# Designing a nanobody against PyrR

How can a binder grip a surface where greasy side chains lie among charged and polar ones? This site on PyrR, a bifunctional pyr operon regulator and uracil phosphoribosyltransferase from Pseudomonadota, mixes leucine, isoleucine and aromatic rings with arginine, aspartate and glutamine. All structures here are computed, and each effect on binding reflects a prediction model's judgment of the interface, not a measurement.

Target: MSDEKANDCPDEEANDCPDAEQTLERLAGLIRKRLSSDARNSDARKPAIVGIHSGGAWVARRLYDDFEKSFSRQGLGGLGFLSSAYHRDDYGHNAQRRGLSAIAKGATDLPFEVTGAHIILVDDVLYTGRTIRAALNELFDYGRPASVELAVLVDRGGRELPIHADHVGACIRLEPRQAIVLAQAGDGRLTLSKTEG

Starting nanobody: QVQLQESGGGLVQPGGSLRLSCAASGSISRIFVTGWYRQAPGKQRELVAAIVSNGRTNYADSVKGRFTISRDNAKNTVYLQMNSLKPEDTAVYYCTAILIGGDREYWGQGTQVTVSS

Predicted structure:
């Protein structure tokens, strides 16, 4: 068993599946503190929030709505979405058969100038880092951001790439055959569950 | 909310061309994806083309190379250029749209395209 989780996830006492809504509140609090400590706000572009489809997009939407209320005077630089590597390569073919909603969920939308932007990249679960690498490749196709920081709802350890999240809602230890899955209920509530492989 | 109005349908001979238009009104600043569905009698509805707000397009295999979807942002209108039309393209064509972050599909009333000699 590798101890890479300890190096990648400094707040690492939770071994049970965390409550998604409480974890989201913690993540929002961490980012809010980061934004407040950086708020000289004399000339810097405000950060944009970019979610990675699908779970990262749900988290990003919730964070954006929360921060828009909290920072009404200063605002944010925008809200955007990135396709994952799986959706980018296959999204036109298989998504076309499943309809317009599938295309929308897999599509990249960055309605702001990427070059020079400060971006908070958001995903739901950080595992190997491969999804984050793919998302960064996609993002840089649209411009050269000034900075990118990573926020994740859950860090489950198991990194295969040198990828670190700057903001982590919860750390969890999983057995190799387990996974943690974020879901969105019909009423918009987020839930986390562990599954056995 | 968003309203979608199709136009440009009609009767055309095989090998001919038509251009469908989908004019959008209402809360249009948040349209993320616009597409064209078609439904022939007795068949399931199928998505034939879509355009994302970033300009990416998607096509059903049955129409690739013959149909082109495009957008005119100044007119808030999406077009479907249909060339080399075949009798199997006969259907009611519906414009649809999805807003950013939404899961609801907004639909036009449909326009009939008939390809026959």
């Amino acid at each position: 068993m590798s101890d890479e989780k300890a190096n990648d996830c400094p707040d690492e006492e939770a071994n049970d599946c965390p409550d998604a809504e409480q974890t989201l509140e913690r993540l929002a609090g961490l980012i809010r503190k980061r934004l407040s400590s950086d708020a000289r706000n004399s000339d810097a572009r405000k950060p944009a929030i970019v979610g990675i489809h699908s779970g990262g997009a749900w988290v990003a939407r919730r964070l954006y709505d929360d921060f828009e209320k909290s920072f009404s005077r200063q605002g944010l630089g925008g809200l955007g979405f990135l396709s994952s590597a799986y959706h980018r390569d296959d999204y036109g073919h298989n998504a076309q058969r499943r309809g317009l909603s599938a295309i929308a969920k897999g599509a990249t939308d960055l309605p702001f100038e990427v070059t020079g932007a400060h971006i908070i990249l958001v995903d739901d679960v950080l595992y190997t880092g491969r999804t984050i690498r793919a998302a960064l490749n996609e993002l840089f196709d649209y411009g050269r951001p000034a900075s990118v920081e990573l926020a994740v709802l859950v860090d489950r350890g198991g990194r295969e790439l040198p990828i670190h999240a700057d903001h982590v809602g919860a750390c969890i230890r999983l057995e190799p055959r387990q996974a943690i899955v974020l879901a969105q209920a019909g009423d918009g509530r987020l839930t986390l569950s562990k599954t056995e492989g | 909310q968003v309203q979608l109005q199709e136009s440009g349908g009609g009767l055309v001979q095989p090998g001919g061309s038509l251009r469908l238009s989908c004019a959008a009104s209402g809360s249009i600043s948040r349209i993320f994806v616009t597409g064209w569905y078609r439904q022939a009698p007795g068949k399931q509805r199928e998505l034939v083309a879509a355009i994302v707000s970033n300009g990416r397009t998607n096509y059903a295999d049955s129409v690739k190379g013959r149909f082109t979807i495009s957008r005119d942002n100044a007119k808030n209108t999406v077009y479907l250029q249909m060339n080399s039309l075949k009798p199997e393209d006969t259907a009611v064509y519906y414009c649809t749209a999805i807003l950013i972050g939404g899961d609801r599909e907004y639909w036009g009333q449909g326009t009939q395209v008939t390809v026959s000699s």

Numbering is sequential along each chain, with no antibody scheme. Target residues are labelled as such, and all others are the binder's. Each candidate is built from and compared with the template, the best design so far.

1. What follows from V52->L in CDR2 and E105->W in CDR3? The pair is predicted to impair binding. V52 rests on target A107, while E105 only grazes target L100 and S101. The candidate cannot be placed reliably, so crowding by the larger side chains is only a guess.

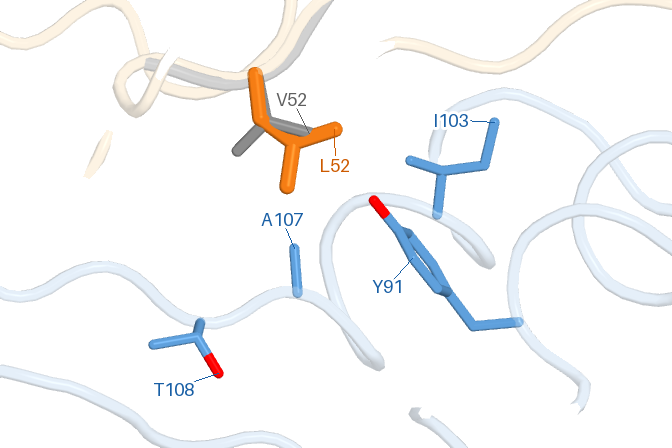
V52->L is overlaid on the template's pose near target I103 and A107, with the old side chain gray, the new one orange and target residues blue. Dashes in these pictures mark polar contacts in a single prediction; the text counts only contacts that most of the models share.

2. How do T34->V in CDR1, S53->I in CDR2 and G102->S in CDR3 fare? They rank better and form the new template. Position 53 trades a hydrogen bond to target D109 for packing against it, and R30 gains a salt bridge to that aspartate. V34 stays marginal, and S102 now brushes target W58 and Q184. T96 gains packing on target L100, while I100 loses its backbone hydrogen bond to target R61. No single substitution can take the credit.

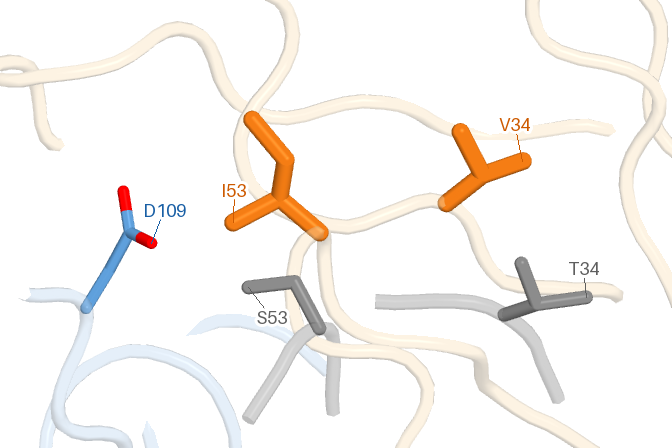
S53->I and T34->V are shown with target D109.

3. What about V33->E in CDR1, Y59->H in CDR2 and I98->M in CDR3? The set is predicted to be very harmful, and its pose is uncertain. In the template, V33 and I98 both press on target L100, while Y59 is peripheral. Burying a carboxylate against leucine is a plausible cost.

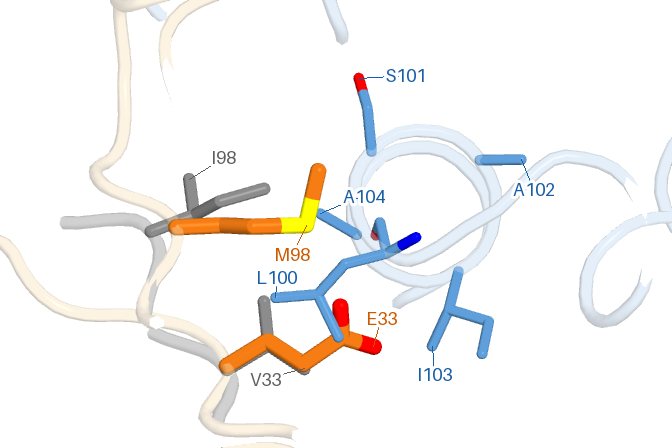
V33->E and I98->M are overlaid on the template's pose near target L100, S101 and A104.

4. Do R30->Y and G101->A, in CDR1 and CDR3, help? They rank worse, with no dependable pose. Tyrosine cannot keep the salt bridge from R30 to target D109. G101 lies close to target A57, W58 and R61, where even a methyl group might be awkward.

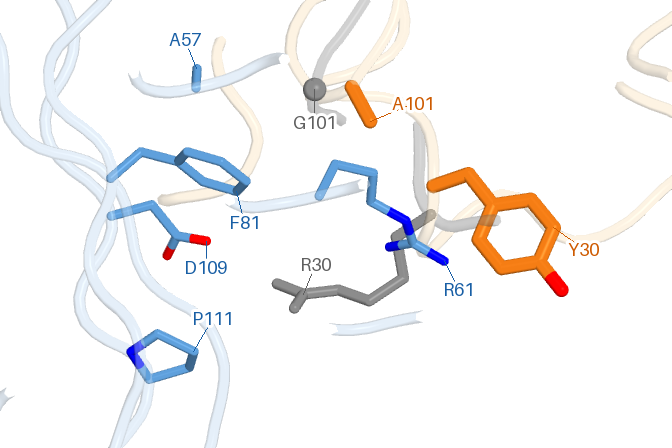
R30->Y and G101->A are overlaid on the template's pose near target R61 and D109.

5. What happens with I100->V and D103->F in CDR3? Binding is predicted to improve, and both enter the template. V100 keeps the contact with target F81. Where D103 meets target W58, the phenyl ring also reaches target H53, A57 and F81, a largely aromatic patch that plausibly suits it. New hydrogen bonds join the S102 backbone to target Q184 and R104 to the backbone of target G186, although V52 loses its packing on target A107.

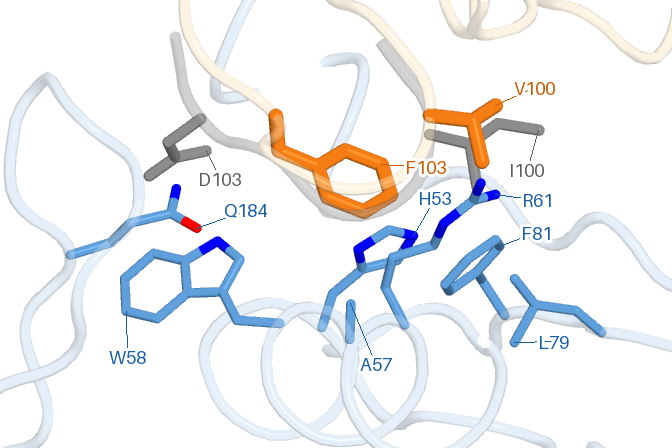
D103->F and I100->V are shown with target H53, A57, W58 and F81.

6. How does the template take I53->T and N58->L in CDR2, together with F103->D? The result ranks far worse and has no trustworthy pose. The old residues pack on target D109, target I103 and the aromatic patch, respectively. With all of these altered at once, the cause cannot be assigned.

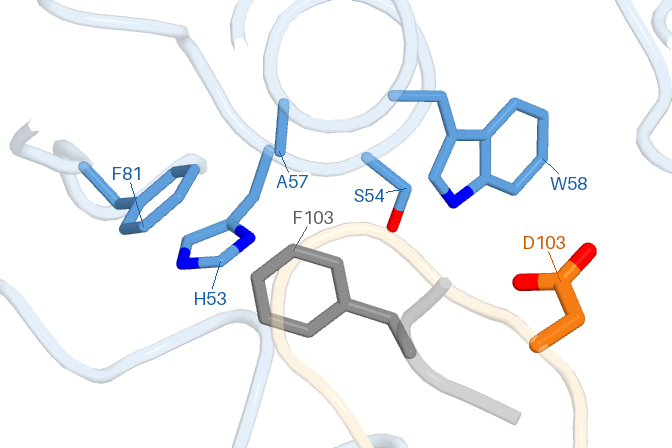
F103->D is overlaid on the template's pose near target H53, W58 and F81.

7. What do I98->Y and R104->N do in CDR3? They are predicted to be strongly deleterious, leaving the binder's position unresolved. Tyrosine may be too bulky for the place I98 occupies against target L100 and S101. Asparagine may be too short to reach the backbone of target G186.

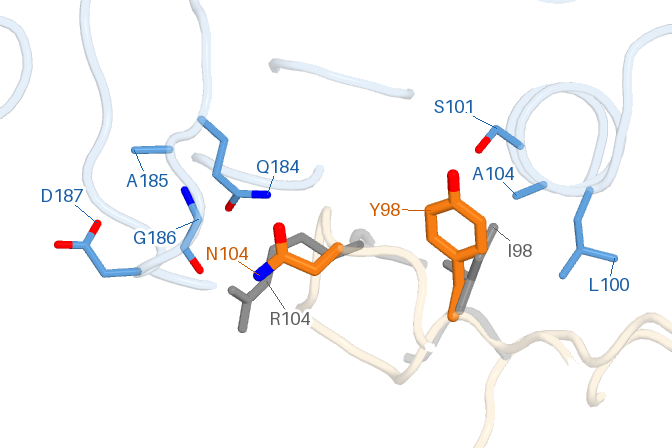
I98->Y and R104->N are overlaid on the template's pose near target L100, S101 and G186.

8. How do Y59->L in CDR2 and A97->M in CDR3 compare? They rank worse. Before and after, these positions only skim target Q96 and L100, respectively, and R30 gains packing on target P111. The contacts do not explain the decline.

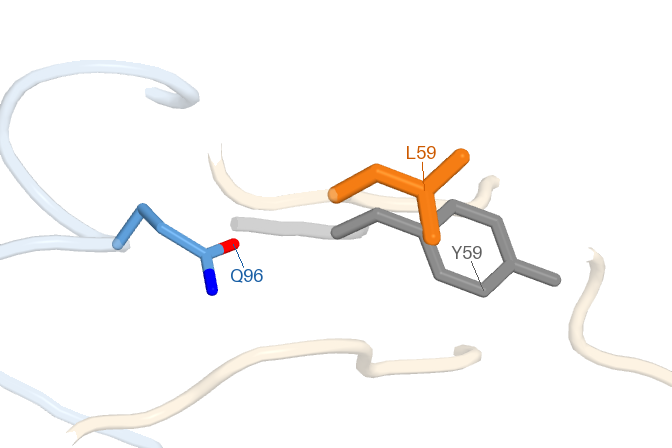
Y59->L is shown with target Q96.

9. What comes of R30->W, G101->R and S102->G? The combination is predicted to impair binding severely, and no clear pose emerges. R30 is by now only loosely near target D109. Arginine adds bulk beside target W58 and R61, while glycine may loosen the backbone that bonds to target Q184.

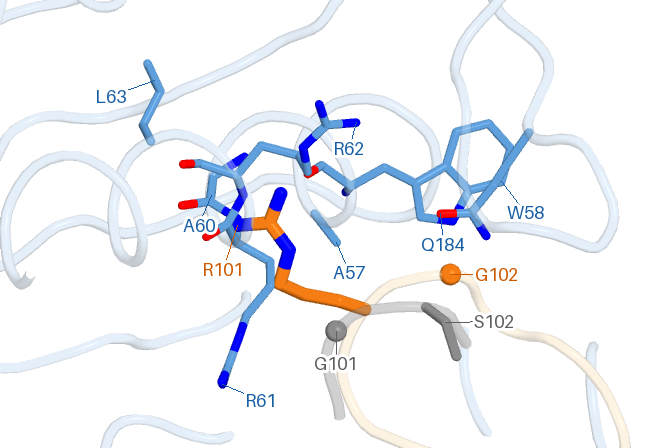
G101->R and S102->G are overlaid on the template's pose near target W58, R61 and Q184.

10. What is the effect of F32->M in CDR1 with R104->K? It is predicted to be harmful. F32 spans target H53, A104, A107 and D109, whereas methionine keeps only target A104. Lysine loses the hydrogen bond to target G186, and the S102 bond to target Q184 also goes. Gains elsewhere, including an N58 bond to the backbone of target G92, apparently do not replace the broad ring and the guanidinium group.

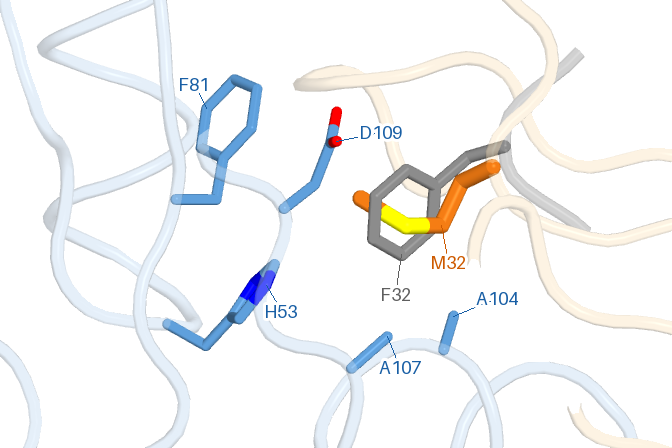
F32->M is shown with target H53, A104, A107 and D109.

11. Where do G35->I in CDR1 and R56->S and Y59->S in CDR2 lead? To a far worse rank and a doubtful pose. The old residues make only glancing contact with target L100, G106 and Q96, respectively. Isoleucine may not fit where glycine sits, but the contacts settle little.

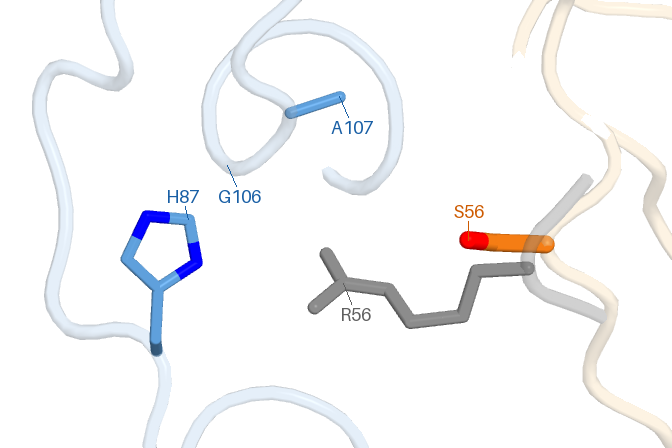
R56->S is overlaid on the template's pose near target H87, G106 and A107.

12. What does R56->E do alone? It is predicted to be beneficial and joins the template. Arginine skims target G106, while glutamate has no stable partner, and F32 gains packing on target F81. In the starting design R56 lies near target R88, so relief of charge repulsion is a reasonable inference. If so, the accompanying substitutions may mask that benefit for serine in candidate 11.

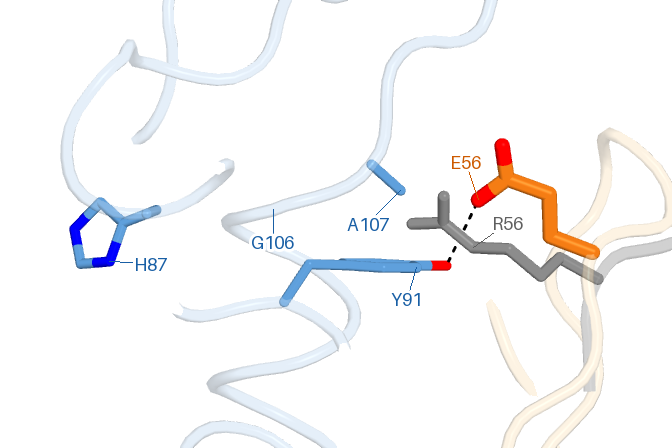
R56->E is shown with target H87, Y91, G106 and A107.

13. How do R30->S and S102->G fare? They rank far worse, and the binder cannot be placed with confidence. R30 has no lasting target contact here, while the S102 backbone bonds to target Q184. Glycine keeps the backbone atoms but adds flexibility, which may unsettle the loop.

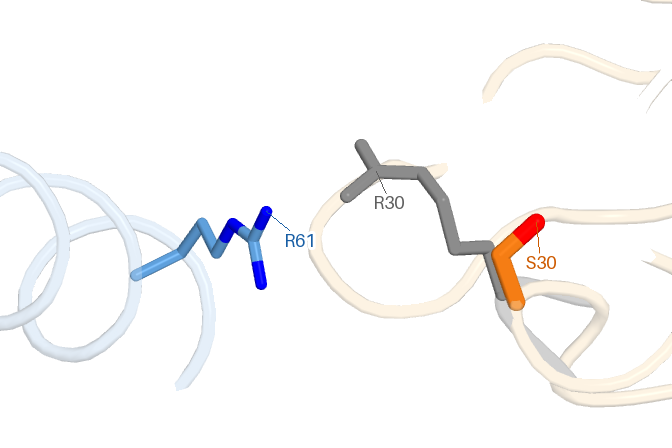
R30->S is overlaid on the template's pose with target R61.

14. What about A50->G and N58->Q in CDR2, with G101->R? The predicted harm is large. Positions 50 and 58 keep their contacts. R101 gains salt bridges to target D65 and E68, packing on target Y64 and a backbone hydrogen bond to target R61. These attractive contacts do not explain the outcome, and they show that added bonds need not mean a better design.

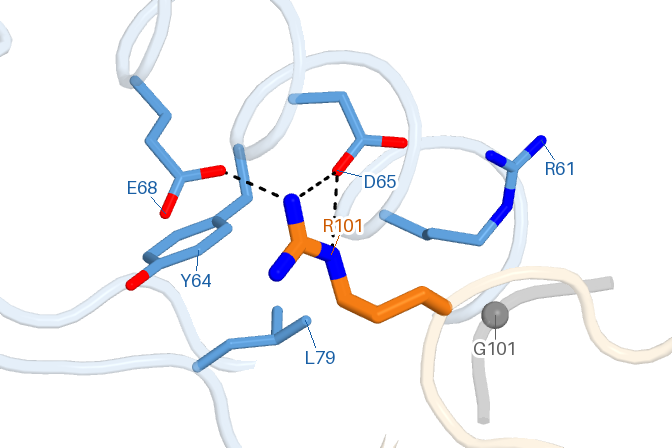
G101->R is shown with target R61, Y64, D65 and E68.

15. What results from G35->A, with T96->S and V100->I in CDR3? Binding is predicted to be greatly impaired, with no settled pose. Serine lacks a methyl group that may help T96 pack on target L100, and alanine fills space near the same leucine. Isoleucine at 100 already meets target F81 in earlier templates, making it a less obvious suspect.

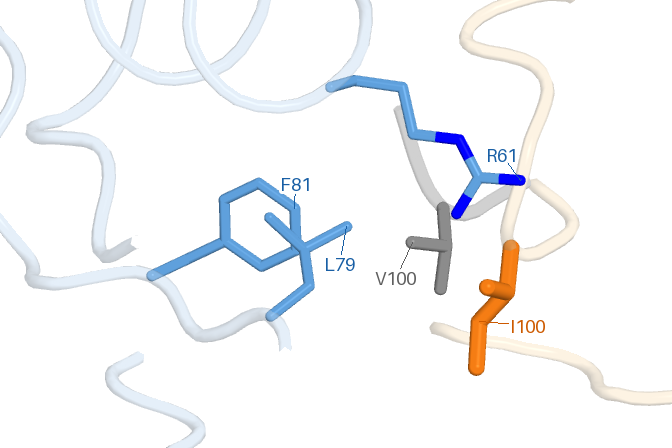
V100->I is overlaid on the template's pose near target R61, L79 and F81.

16. How does N58->H combine with F103->D? The pair is predicted to be helpful and becomes the template. H58 keeps the packing on target I103. D103 retains only target W58 from the aromatic patch, but its backbone bonds to target Q184 as S102 loses that bond. V33 also loses contact with target A104. The gain has no clear explanation, but the ring at 103 is evidently dispensable, and F103->D alone may not account for candidate 6.

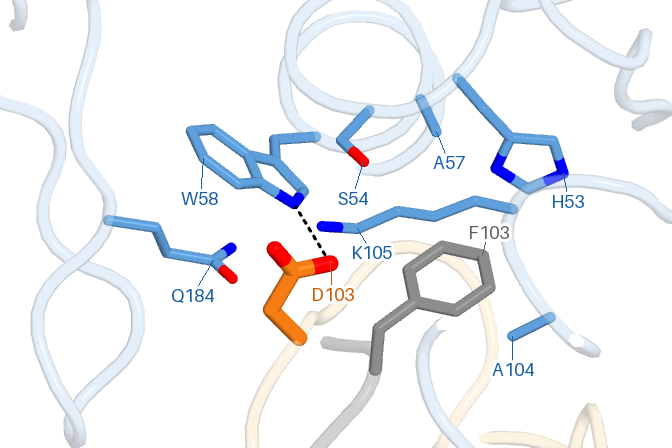
F103->D is shown with target H53, W58 and Q184.

17. What do Y59->W and S102->Q bring? They rank worse. Q102, like serine, only brushes target W58 and Q184. W59 forms a backbone hydrogen bond with target A95, but framework L47 loses its packing and hydrogen bond with target Q96. That shift may cost more than it adds.

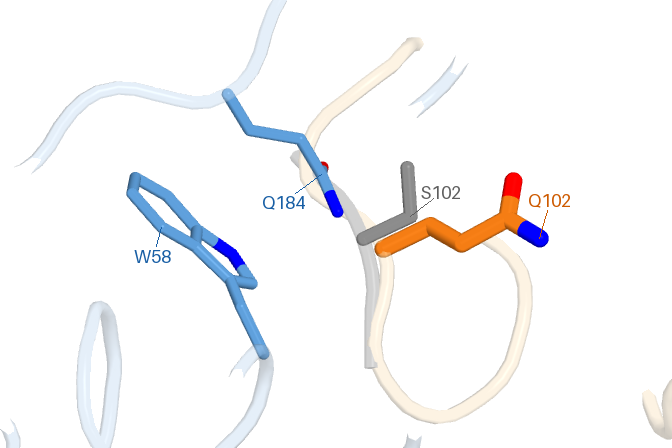
S102->Q is shown with target W58 and Q184.

Candidate 16 is the best overall. It ranks far better than the start, has a confidently predicted interface, and carries T34->V, S53->I, R56->E, N58->H, I100->V and G102->S.

Final nanobody: QVQLQESGGGLVQPGGSLRLSCAASGSISRIFVVGWYRQAPGKQRELVAAIVINGETHYADSVKGRFTISRDNAKNTVYLQMNSLKPEDTAVYYCTAILVGSDREYWGQGTQVTVSS

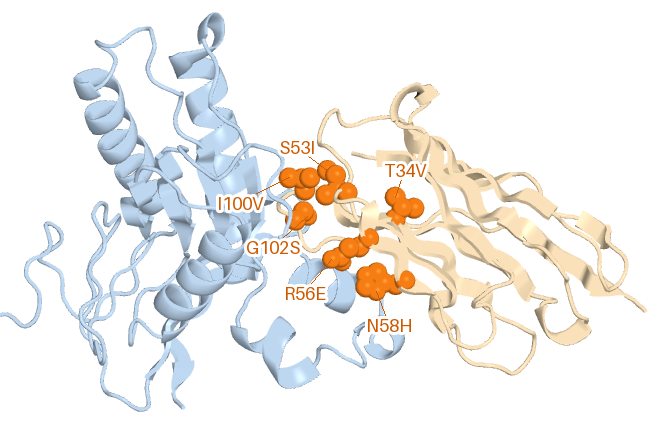
The final complex shows the target in pale blue, the binder in pale orange and side chains that differ from the start as orange spheres.

The predictions favor a close, mostly nonpolar cover for target L100, supplied by V33, Y37, L47, T96 and I98. Beside it, they favor a broad ring at 32, with V52, I53 and H58 packing on target A107, D109 and I103. In CDR3, V100 meets target F81, and position 103 can meet target W58 with either aspartate or phenylalanine.

Polar contacts secure this cover. Y37, N54 and R104 bond to the target backbone at L100, T108 and G186. The backbones of L47, G101 and D103 bond to target Q96, R61 and Q184, and framework D61 pairs with target R97.

The only preference tested alone is glutamate over arginine at 56. More tentatively, the predictions disfavor charge at 33, larger residues at 35, 98 and 101, a return to glycine at 102, and replacing R30, F32, Y59 or R104.